The target is a bacterial glucose 1-dehydrogenase, and the binder is a nanobody, a single-domain antibody fragment. Residue numbers run sequentially along each chain as shown.

Target sequence: MIRLDGRKVLVTGGSRGIGRATALLFARAGADVAFSYARNEAAADEVRREVEKLGRRALAYRAEMSSRADIDGMVEDVLSRWGELDTLVNNAGVWTYLEMGNLDEAVYRETTGVNIDGVFFAINAVAPGMKERGRGWIVNVTSTAGVRGEALHSHYAASKGALHALTKSLAVELAPWGIRVNAVAPGWTDTDMCAGSFGVPGFRDKVRESIPLKRIPPPEDMAGPILFLASDLARHITGEILNVNGGSVLCGG

Starting nanobody, the first parent sequence: QVQLVESGGGLVQPGGSLRLSCVDSRSISGISNMNWYRQAPGKERELVAALVFDTFTSYADSVKGRFTISRDNAKNTVYLQMRDLKPEDTAVYYCNLSEEDDDDDPPWGQGTQVTVSS

In silico complex, binder last:
């Protein structure tokens, strides 16, 4: 088992899906886990209790991830309680529809505010402490849409592509302080996010057939790669965009 | 509060066409699963058309090739285009729209009556 003993981790969007699976896996690996959620307090409480059952400390924060003030307040509070944040997993994101030629500015700003600005703000909030201590681990959760695009979701795809550029830029910039910055780009994942859709006749089979490995992975299959990138086993990996999609998107080096 | 309103039903002759509309007080930009159901008198509500993640469509066998689901985000509207209507299509039609991480069951509207008779 990869160990994160003594790590103090912030996971954004930690009440559901990949974020929840990551929070629980990191706690199993020995980390104390703070996480944000948007609206679902009951789901957040369940994650907090599960982390505590694993013998680790947990903090849950309701935060609007497009708000710098909310993000700064959350990070400041974790630092006041735990003294350190050494690991950041940027997982919070929103997916919305936008037809080019009929751009709804509010939809555009909501998506870019959460998916881009929130990631910038979270990294900005944790980086000074990481620099001071000479150690830090940042993993951005992106998407195959950021690699190959997605019709009718160009703002979403652009936001995830922006995170790939951000990952590479900050990996080089922050390396002198012993900080590693990487990304995981998931494909289709069997999350609560998709549960209603997979109930539609034929959809689950369509998705499964589109994946070369012929299975729809659970969110735990994304949490493993995230844990690896945050661990000492990945100590020579920074600036990497790790595609985890079962062969659905093939990228060259 | 969420309000969902179906419209566009009516009385039509066999072989005719209707376009049903579904307007939701929420923005449909974040809706990942858009469904049309119908319920004939004394029957259970059945799924007739679905649009999932903007790319996958599913139709009941009885309506395949005759019905088309679509969306117009500028009008915040989901449509069901019905062609070559048959007496067995007579029912109250409902739309049902869901976000994937919504904690509550999606609301039902009042529906719109479609009657196909000679």
């Amino acid at each position: 088992m990869i160990r994160l003993d003594g790590r103090k981790v912030l996971v954004t969007g930690g009440s559901r899906g990949i974020g929840r699976a990551t929070a629980l896996l990191f706690a199993r690996a020995g980390a104390d886990v703070a996480f944000s959620y948007a609206r679902n307090e009951a789901a957040a409480d369940e994650v907090r209790r599960e982390v505590e059952k694993l013998g680790r400390r947990a903090l849950a924060y309701r935060a609007e991830m497009s708000s710098r003030a909310d993000i700064d307040g959350m990070v400041e509070d974790v630092l006041s309680r735990w003294g350190e944040l050494d690991t950041l997993v940027n997982n919070a994101g929103v997916w919305t529809y936008l037809e080019m030629g009929n751009l709804d500015e509010a939809v555009y700003r909501e998506t870019t505010g959460v998916n881009i600005d929130g990631v910038f703000f979270a990294i900005n909030a944790v980086a000074p402490g990481m620099k001071e201590r000479g150690r830090g681990w940042i993993v951005n959760v992106t998407s195959t849409a950021g690699v190959r695009g997605e019709a009718l979701h160009s703002h979403y795809a652009a936001s995830k592509g922006a995170l790939h550029a951000l990952t590479k830029s900050l990996a080089v910039e922050l390396a002198p302080w012993g900080i590693r910055v990487n990304a995981v780009a998931p494909g289709w994942t069997d999350t609560d996010m998709c549960a209603g859709s997979f109930g539609v006749p034929g959809f689950r089979d369509k998705v499964r057939e589109s994946i070369p490995l012929k299975r729809i992975p659970p969110p735990e299959d994304m949490a493993g790669p995230i844990l690896f990138l945050a661990s000492d086993l990945a100590r020579h990996i920074t600036g990497e965009i790790l595609n985890v999609n079962g062969g659905s998107v093939l990228c060259g080096g | 509060q969420v309000q969902l309103v179906e419209s566009g039903g009516g009385l039509v002759q066999p072989g005719g066409s209707l376009r049903l509309s579904c307007v939701d007080s929420r923005s449909i930009s974040g809706i990942s699963n858009m469904n049309w159901y119908r319920q004939a008198p004394g029957k259970e509500r059945e799924l007739v058309a679905a649009l999932v993640f903007d790319t996958f469509t599913s139709y009941a066998d009885s309506v395949k090739g005759r019905f088309t689901i679509s969306r117009d985000n500028a009008k915040n509207t989901v449509y069901l285009q019905m062609r070559d209507l048959k007496p067995e299509d007579t029912a109250v039609y409902y739309c049902n729209l869901s976000e994937e991480d919504d904690d509550d069951d999606p609301p039902w509207g009042q529906g719109t009556q479609v009657t196909v008779s000679s």

All structures here are models, and every effect described was computed from scores of the modelled interface, not measured in an experiment.

The first step combines four substitutions, Ser29Tyr + Ser32Asp + Phe53Leu + Asp54Ser. The variant ranks lower than the parent sequence, which is kept. In the parent, Phe53 in CDR2 lies against the target's Trp95, Ser197 and Phe203. Leu53 still reaches Trp95 and Phe203 and adds Trp188, but loses Ser197. Ser54 stays against Tyr97, as Asp54 does, while the new CDR1 side chains make only marginal contacts. Leucine has no aromatic ring to set against Trp95 and Phe203, which may contribute to the loss, but the four changes cannot be separated.

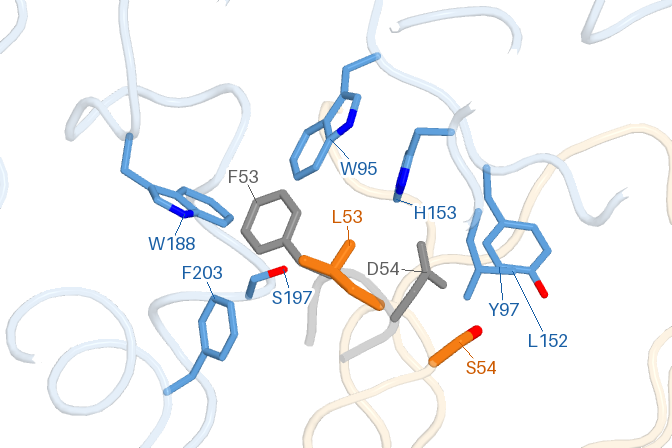
Phe53Leu and Asp54Ser, with the old side chains in gray, the new ones in orange and target residues including Trp95, Tyr97 and Phe203 in blue. Throughout, dashed lines are the polar contacts of just the one model drawn; the text follows the consensus of the predictions, so the two can differ.

The next step is Ser32Leu + Ser58Phe + Glu100Ile + Asp101Trp. It is predicted to be tolerated, ranking about level with the parent sequence, so the parent stays in place. Several polar contacts are exchanged for nonpolar ones. Ser58 hydrogen-bonds to the backbone of the target's Pro201, whereas Phe58 packs on Val200 and Pro201. In CDR3, Glu100 gives up its hydrogen bond to Ser197 and Ile100 moves onto Trp95; Asp101 gives up a salt bridge with Arg16 and Trp101 rests on Met193. Leu32 gains Tyr97 and His153. The added nonpolar contact probably offsets the lost polar pairing, leaving little net change.

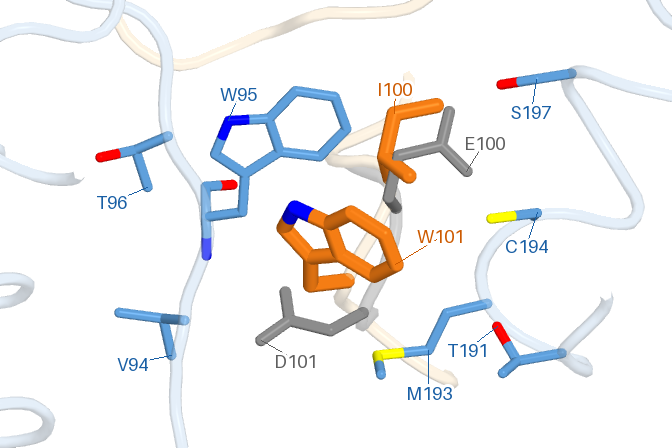
Glu100Ile and Asp101Trp, with the old binder laid onto the new pose, near the target's Trp95, Met193 and Ser197.

Three CDR2 substitutions and one in CDR3 come next: Ala50Glu + Phe53Tyr + Asp54Glu + Asp103Leu. This combination is predicted to be strongly damaging, and the parent sequence is retained. The model offers no reliable placement for the variant, so its new contacts cannot be read. In the parent, Ala50 sits against Val200, Phe53 against Trp95, Ser197 and Phe203, and Asp54 against Tyr97; Asp103 only grazes Asn40. A likely contributor is Glu50, which puts a larger, charged side chain where a small nonpolar one meets a valine, though the step does not isolate it.

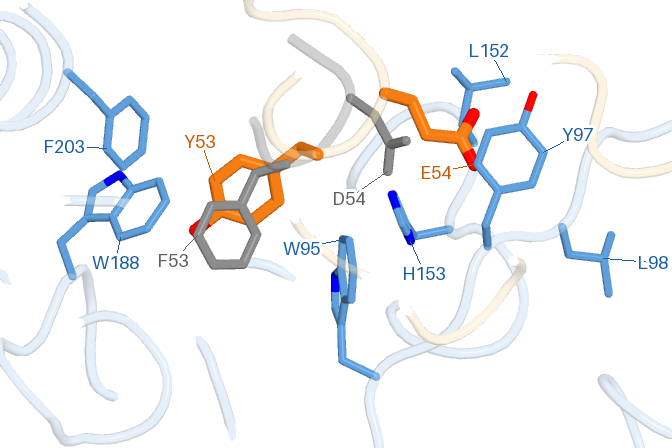
Phe53Tyr and Asp54Glu, with the variant laid onto the earlier design's pose, near the target's Trp95, Tyr97 and Phe203.

Ser32Val + Phe56Asn follows. It ranks far lower, and the parent sequence remains unchanged. Again no dependable pose emerges. Ser32 has no steady partner on the target to lose, but Phe56, in CDR2, packs on Val200, Gly202, Phe203 and Lys206. Asparagine is smaller, polar and not aromatic, so it is poorly suited to replace that broad contact. This is the more plausible source of the predicted loss, although Ser32Val was changed at the same time.

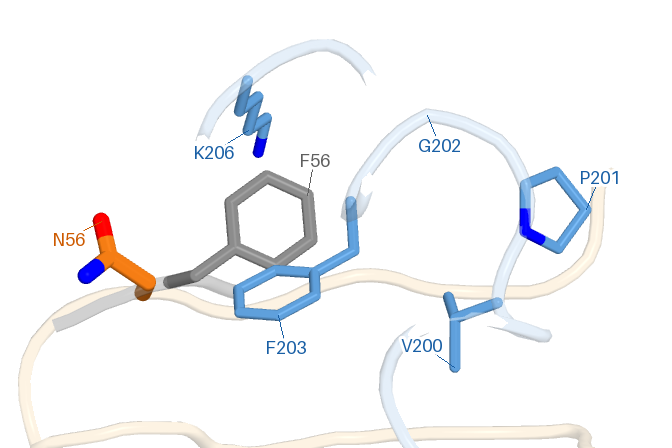
Phe56Asn beside the target's Val200, Pro201, Gly202, Phe203 and Lys206.

In the next step, Asn33Leu + Asp54Gln + Phe56Gln + Ser58Gly are introduced together. A large predicted loss results, and the parent sequence carries on. The variant's pose is too uncertain to interpret, but the parent's contacts show what is at stake. Asn33 hydrogen-bonds to the backbone of Gly196, Ser58 does the same with the backbone of Pro201, Asp54 lies on Tyr97, and Phe56 covers the Val200 to Lys206 stretch. Leu33 and Gly58 cannot make the side-chain hydrogen bonds they replace, and Gln56 has no aromatic ring. Any of these may matter; the step cannot say which matters most.

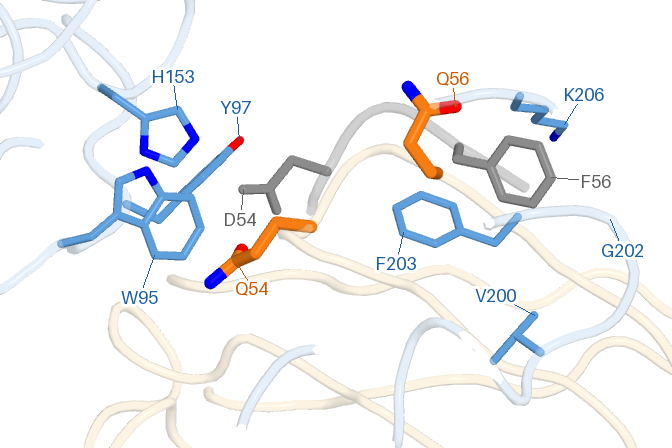
Asp54Gln and Phe56Gln near the target's Tyr97, Val200, Phe203 and Lys206.

A single substitution, Ser58Tyr, is tested next. It ranks higher and becomes the new parent sequence. Ser58 contributes a hydrogen bond to the backbone of Pro201; Tyr58 instead packs on Val200 and Pro201. Elsewhere, Asp103 now packs on Asn40, while Glu100 loses its hydrogen bond to Ser197. Because nothing else was changed, the predicted gain belongs to Tyr58. The likely reason is that a large aromatic side chain covers this nonpolar patch better than serine can.

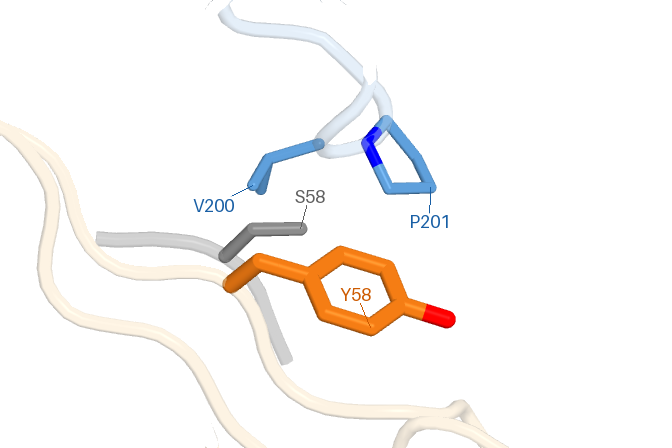
Ser58Tyr at the target's Val200 and Pro201.

From this parent, the next step makes Ile31Val + Asn33Val + Tyr58Asp + Glu100Gly. The variant ranks far lower and is set aside. Val33 exchanges the hydrogen bond to the Gly196 backbone for packing on Gly196 and Ser197. Asp58 has only marginal contact with Val200, Pro201 and Gly202, where Tyr58 packs firmly. Residues 31 and 100 have weak contacts before and after. New hydrogen bonds from Asp54 to Tyr97 and from Asn73 to Glu99 do not rescue the design. Putting a small, charged side chain on a nonpolar patch is a probable cause, but not one isolated here.

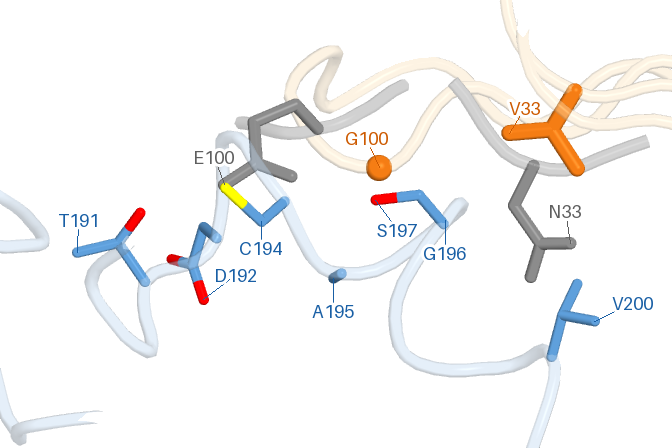
Asn33Val and Glu100Gly near the target's Asp192, Gly196 and Ser197.

Asn33Val is tried again in different company: Asn33Val + Phe56Tyr + Glu100Tyr + Asp102Pro. This combination is predicted to be advantageous and becomes the parent sequence. Val33 packs on Gly196 and Ser197 as before. Tyr56 keeps the contacts of Phe56 with Gly202, Phe203 and Lys206, adds Val200, and hydrogen-bonds to the backbone of Pro201 and Phe203. Tyr100 turns a marginal contact into packing on Trp95, Thr96, Tyr97 and His153, with a hydrogen bond to His153. Pro102 settles on Asp192. The two tyrosines probably help by combining aromatic surface with a polar hydroxyl, but the credit is shared among four changes.

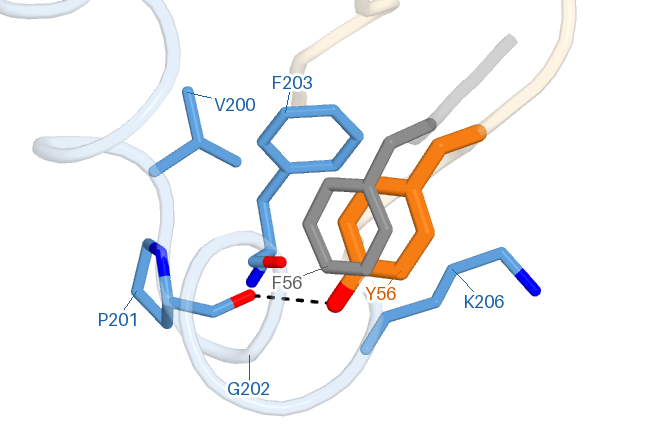
Phe56Tyr beside the target's Val200, Pro201, Gly202, Phe203 and Lys206.

Ser32Gln is the next step, made alone. Its rank is essentially unchanged, and the parent sequence stays. On paper the new contacts look generous: Ser32 has no steady partner, while Gln32 packs on Trp95, Thr96 and Tyr97 and hydrogen-bonds to His153 and to the backbone of Trp95. Yet Phe53 loses Ser197 and Tyr100 loses Tyr97. These losses may cancel the gain, a reminder that more contacts do not guarantee a better prediction.

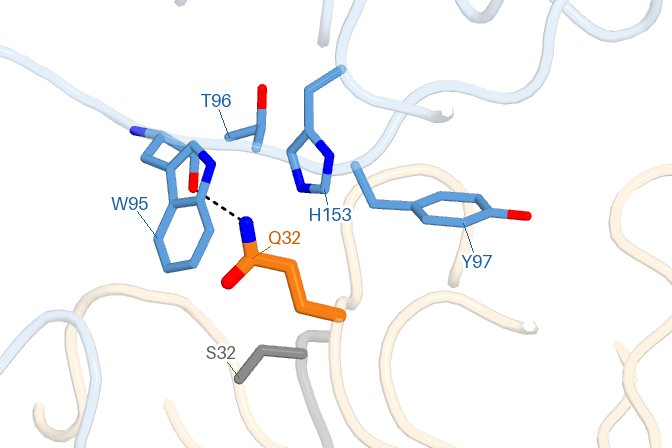
Ser32Gln near the target's Trp95, Thr96, Tyr97 and His153.

Another lone substitution, Ala50Val, enlarges a CDR2 side chain only slightly. It is nonetheless predicted to be severely damaging, and the parent sequence is kept. Val50 packs on Val200 just as Ala50 does. Around it, Val52 and Phe53 both lose Ser197, and Asp54 comes close to the like-charged Glu99. The extra bulk may disturb its neighbors, but the listed contacts do not fully explain so large a drop.

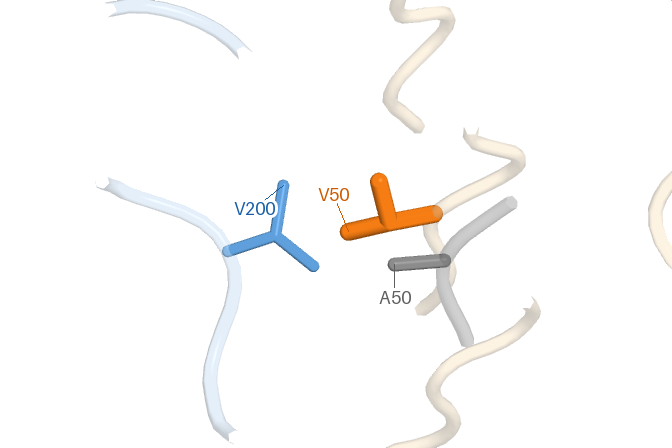
Ala50Val at the target's Val200.

Ser27Gly, in CDR1, comes next. The change is predicted to be neutral, and the parent sequence is retained. Ser27 hydrogen-bonds to the target's Asp104; Gly27, without a side chain, has no steady contact. That one polar contact therefore seems to add little.

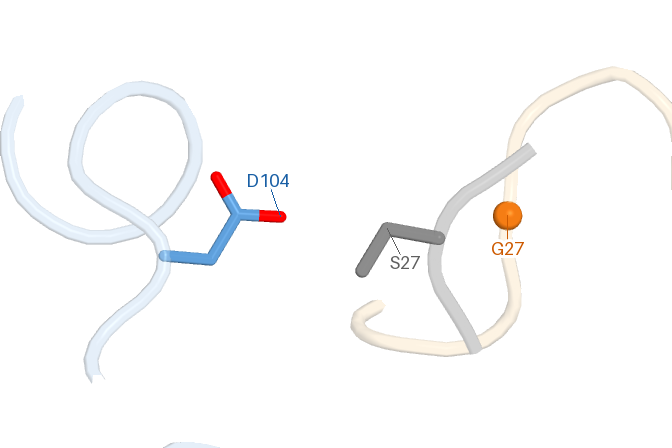
Ser27Gly near the target's Asp104.

The next step returns to CDR2 with Tyr56Thr alone. It ranks lower, so Tyr56 remains in the parent sequence. Thr56 still packs on Phe203 and hydrogen-bonds to Lys206, but loses the packing on Val200 and Gly202 and the hydrogen bonds to the backbone of Pro201 and Phe203. Asn73 also loses its hydrogen bonds to Tyr97 and Glu99. Threonine is probably too small to replace the tyrosine's broad contact.

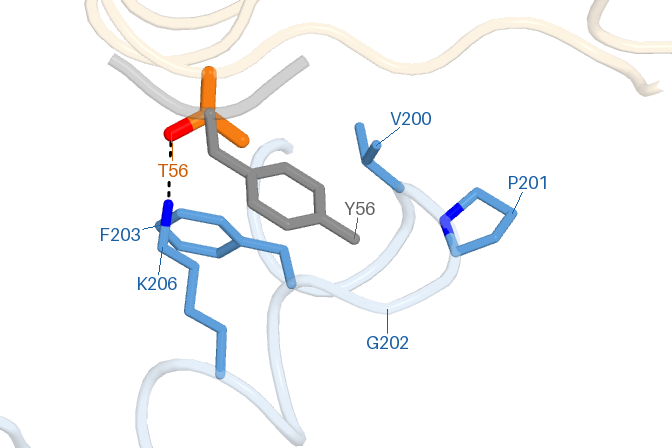
Tyr56Thr beside the target's Val200, Pro201, Gly202, Phe203 and Lys206.

Gly30Arg + Glu99Pro pairs a CDR1 substitution with one in CDR3. The pair brings a predicted gain and is carried forward as the parent sequence. Gly30 has no steady contact, whereas Arg30 packs on Val107 and forms a salt bridge with Glu110. Residue 99 touches nothing steadily before or after, though nearby Pro102 gains Arg16 and Asp103 regains Asn40. The new pairing of opposite charges is a reasonable explanation, but a contribution from Pro99 cannot be excluded.

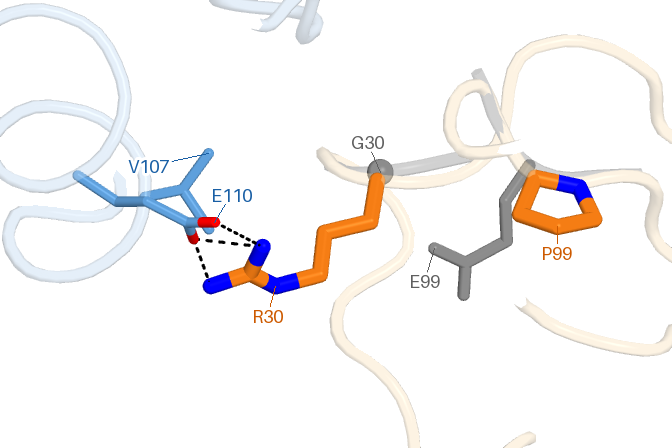
Gly30Arg and Glu99Pro, with the target's Val107 and Glu110.

The following step is Val33Gly + Asp101Ser. The variant ranks lower, and the parent sequence stands. Gly33 loses the packing of Val33 on Gly196 and Ser197. Asp101 forms a salt bridge with Arg39 in this parent; Ser101 keeps only a hydrogen bond to it. Asp103 also loses its packing on Asn40. Lost side-chain contact and lost charge pairing both fit the result, but their shares are unknown.

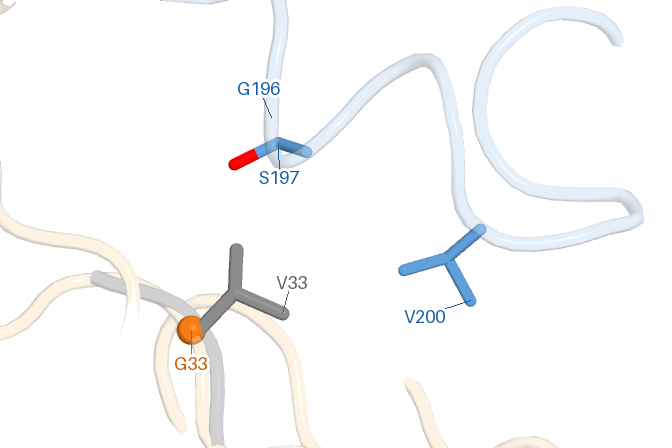
Val33Gly near the target's Gly196, Ser197 and Val200.

The overall best design is thus the one carried forward from Gly30Arg + Glu99Pro, and it ranks far higher than the starting nanobody.

Final nanobody: QVQLVESGGGLVQPGGSLRLSCVDSRSISRISVMNWYRQAPGKERELVAALVFDTYTYYADSVKGRFTISRDNAKNTVYLQMRDLKPEDTAVYYCNLSPYDPDDDPPWGQGTQVTVSS

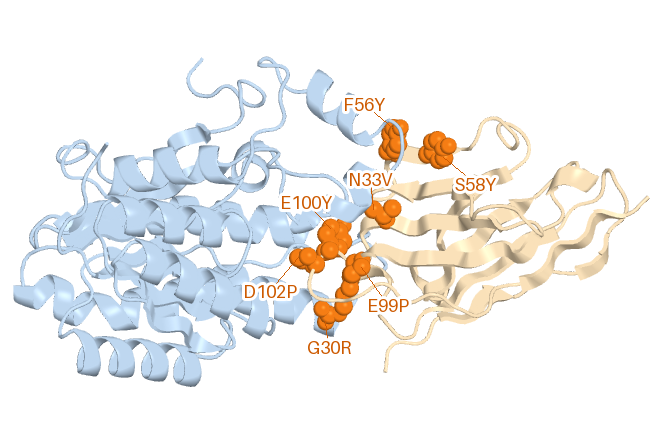
The whole final complex, with the target in pale blue, the binder in pale orange and the side chains that differ from the start as orange spheres.

The predictions favor a binder that covers the target's Val200 to Lys206 stretch with CDR2 aromatics. Position 58 has the clearest support: tyrosine outranks serine on its own, while aspartate and glycine appear only in failing combinations. Position 56 also calls for a large aromatic; threonine alone is worse, and asparagine and glutamine fall within steps that fail badly. Position 50 should stay alanine, since even valine is strongly disfavored. Phe53 and Asp54 are best kept, though their replacements were never tested alone.

In CDR3, Tyr100 suits the surface formed by Trp95, Tyr97 and His153, while acidic residues at 101, 103 and 104 face Arg16 and Arg39 in the final model. The support for these is suggestive, because the changes came in groups, and one variant without Asp101 held its rank. In CDR1, Arg30 can pair with Glu110, and a small nonpolar valine at 33 appears to fit beside Gly196 and Ser197. Positions 27 and 32 look permissive. What to avoid is charge or lost bulk against the Val200 and Pro201 patch, extra size at position 50, and the assumption that each added contact improves the predicted binding.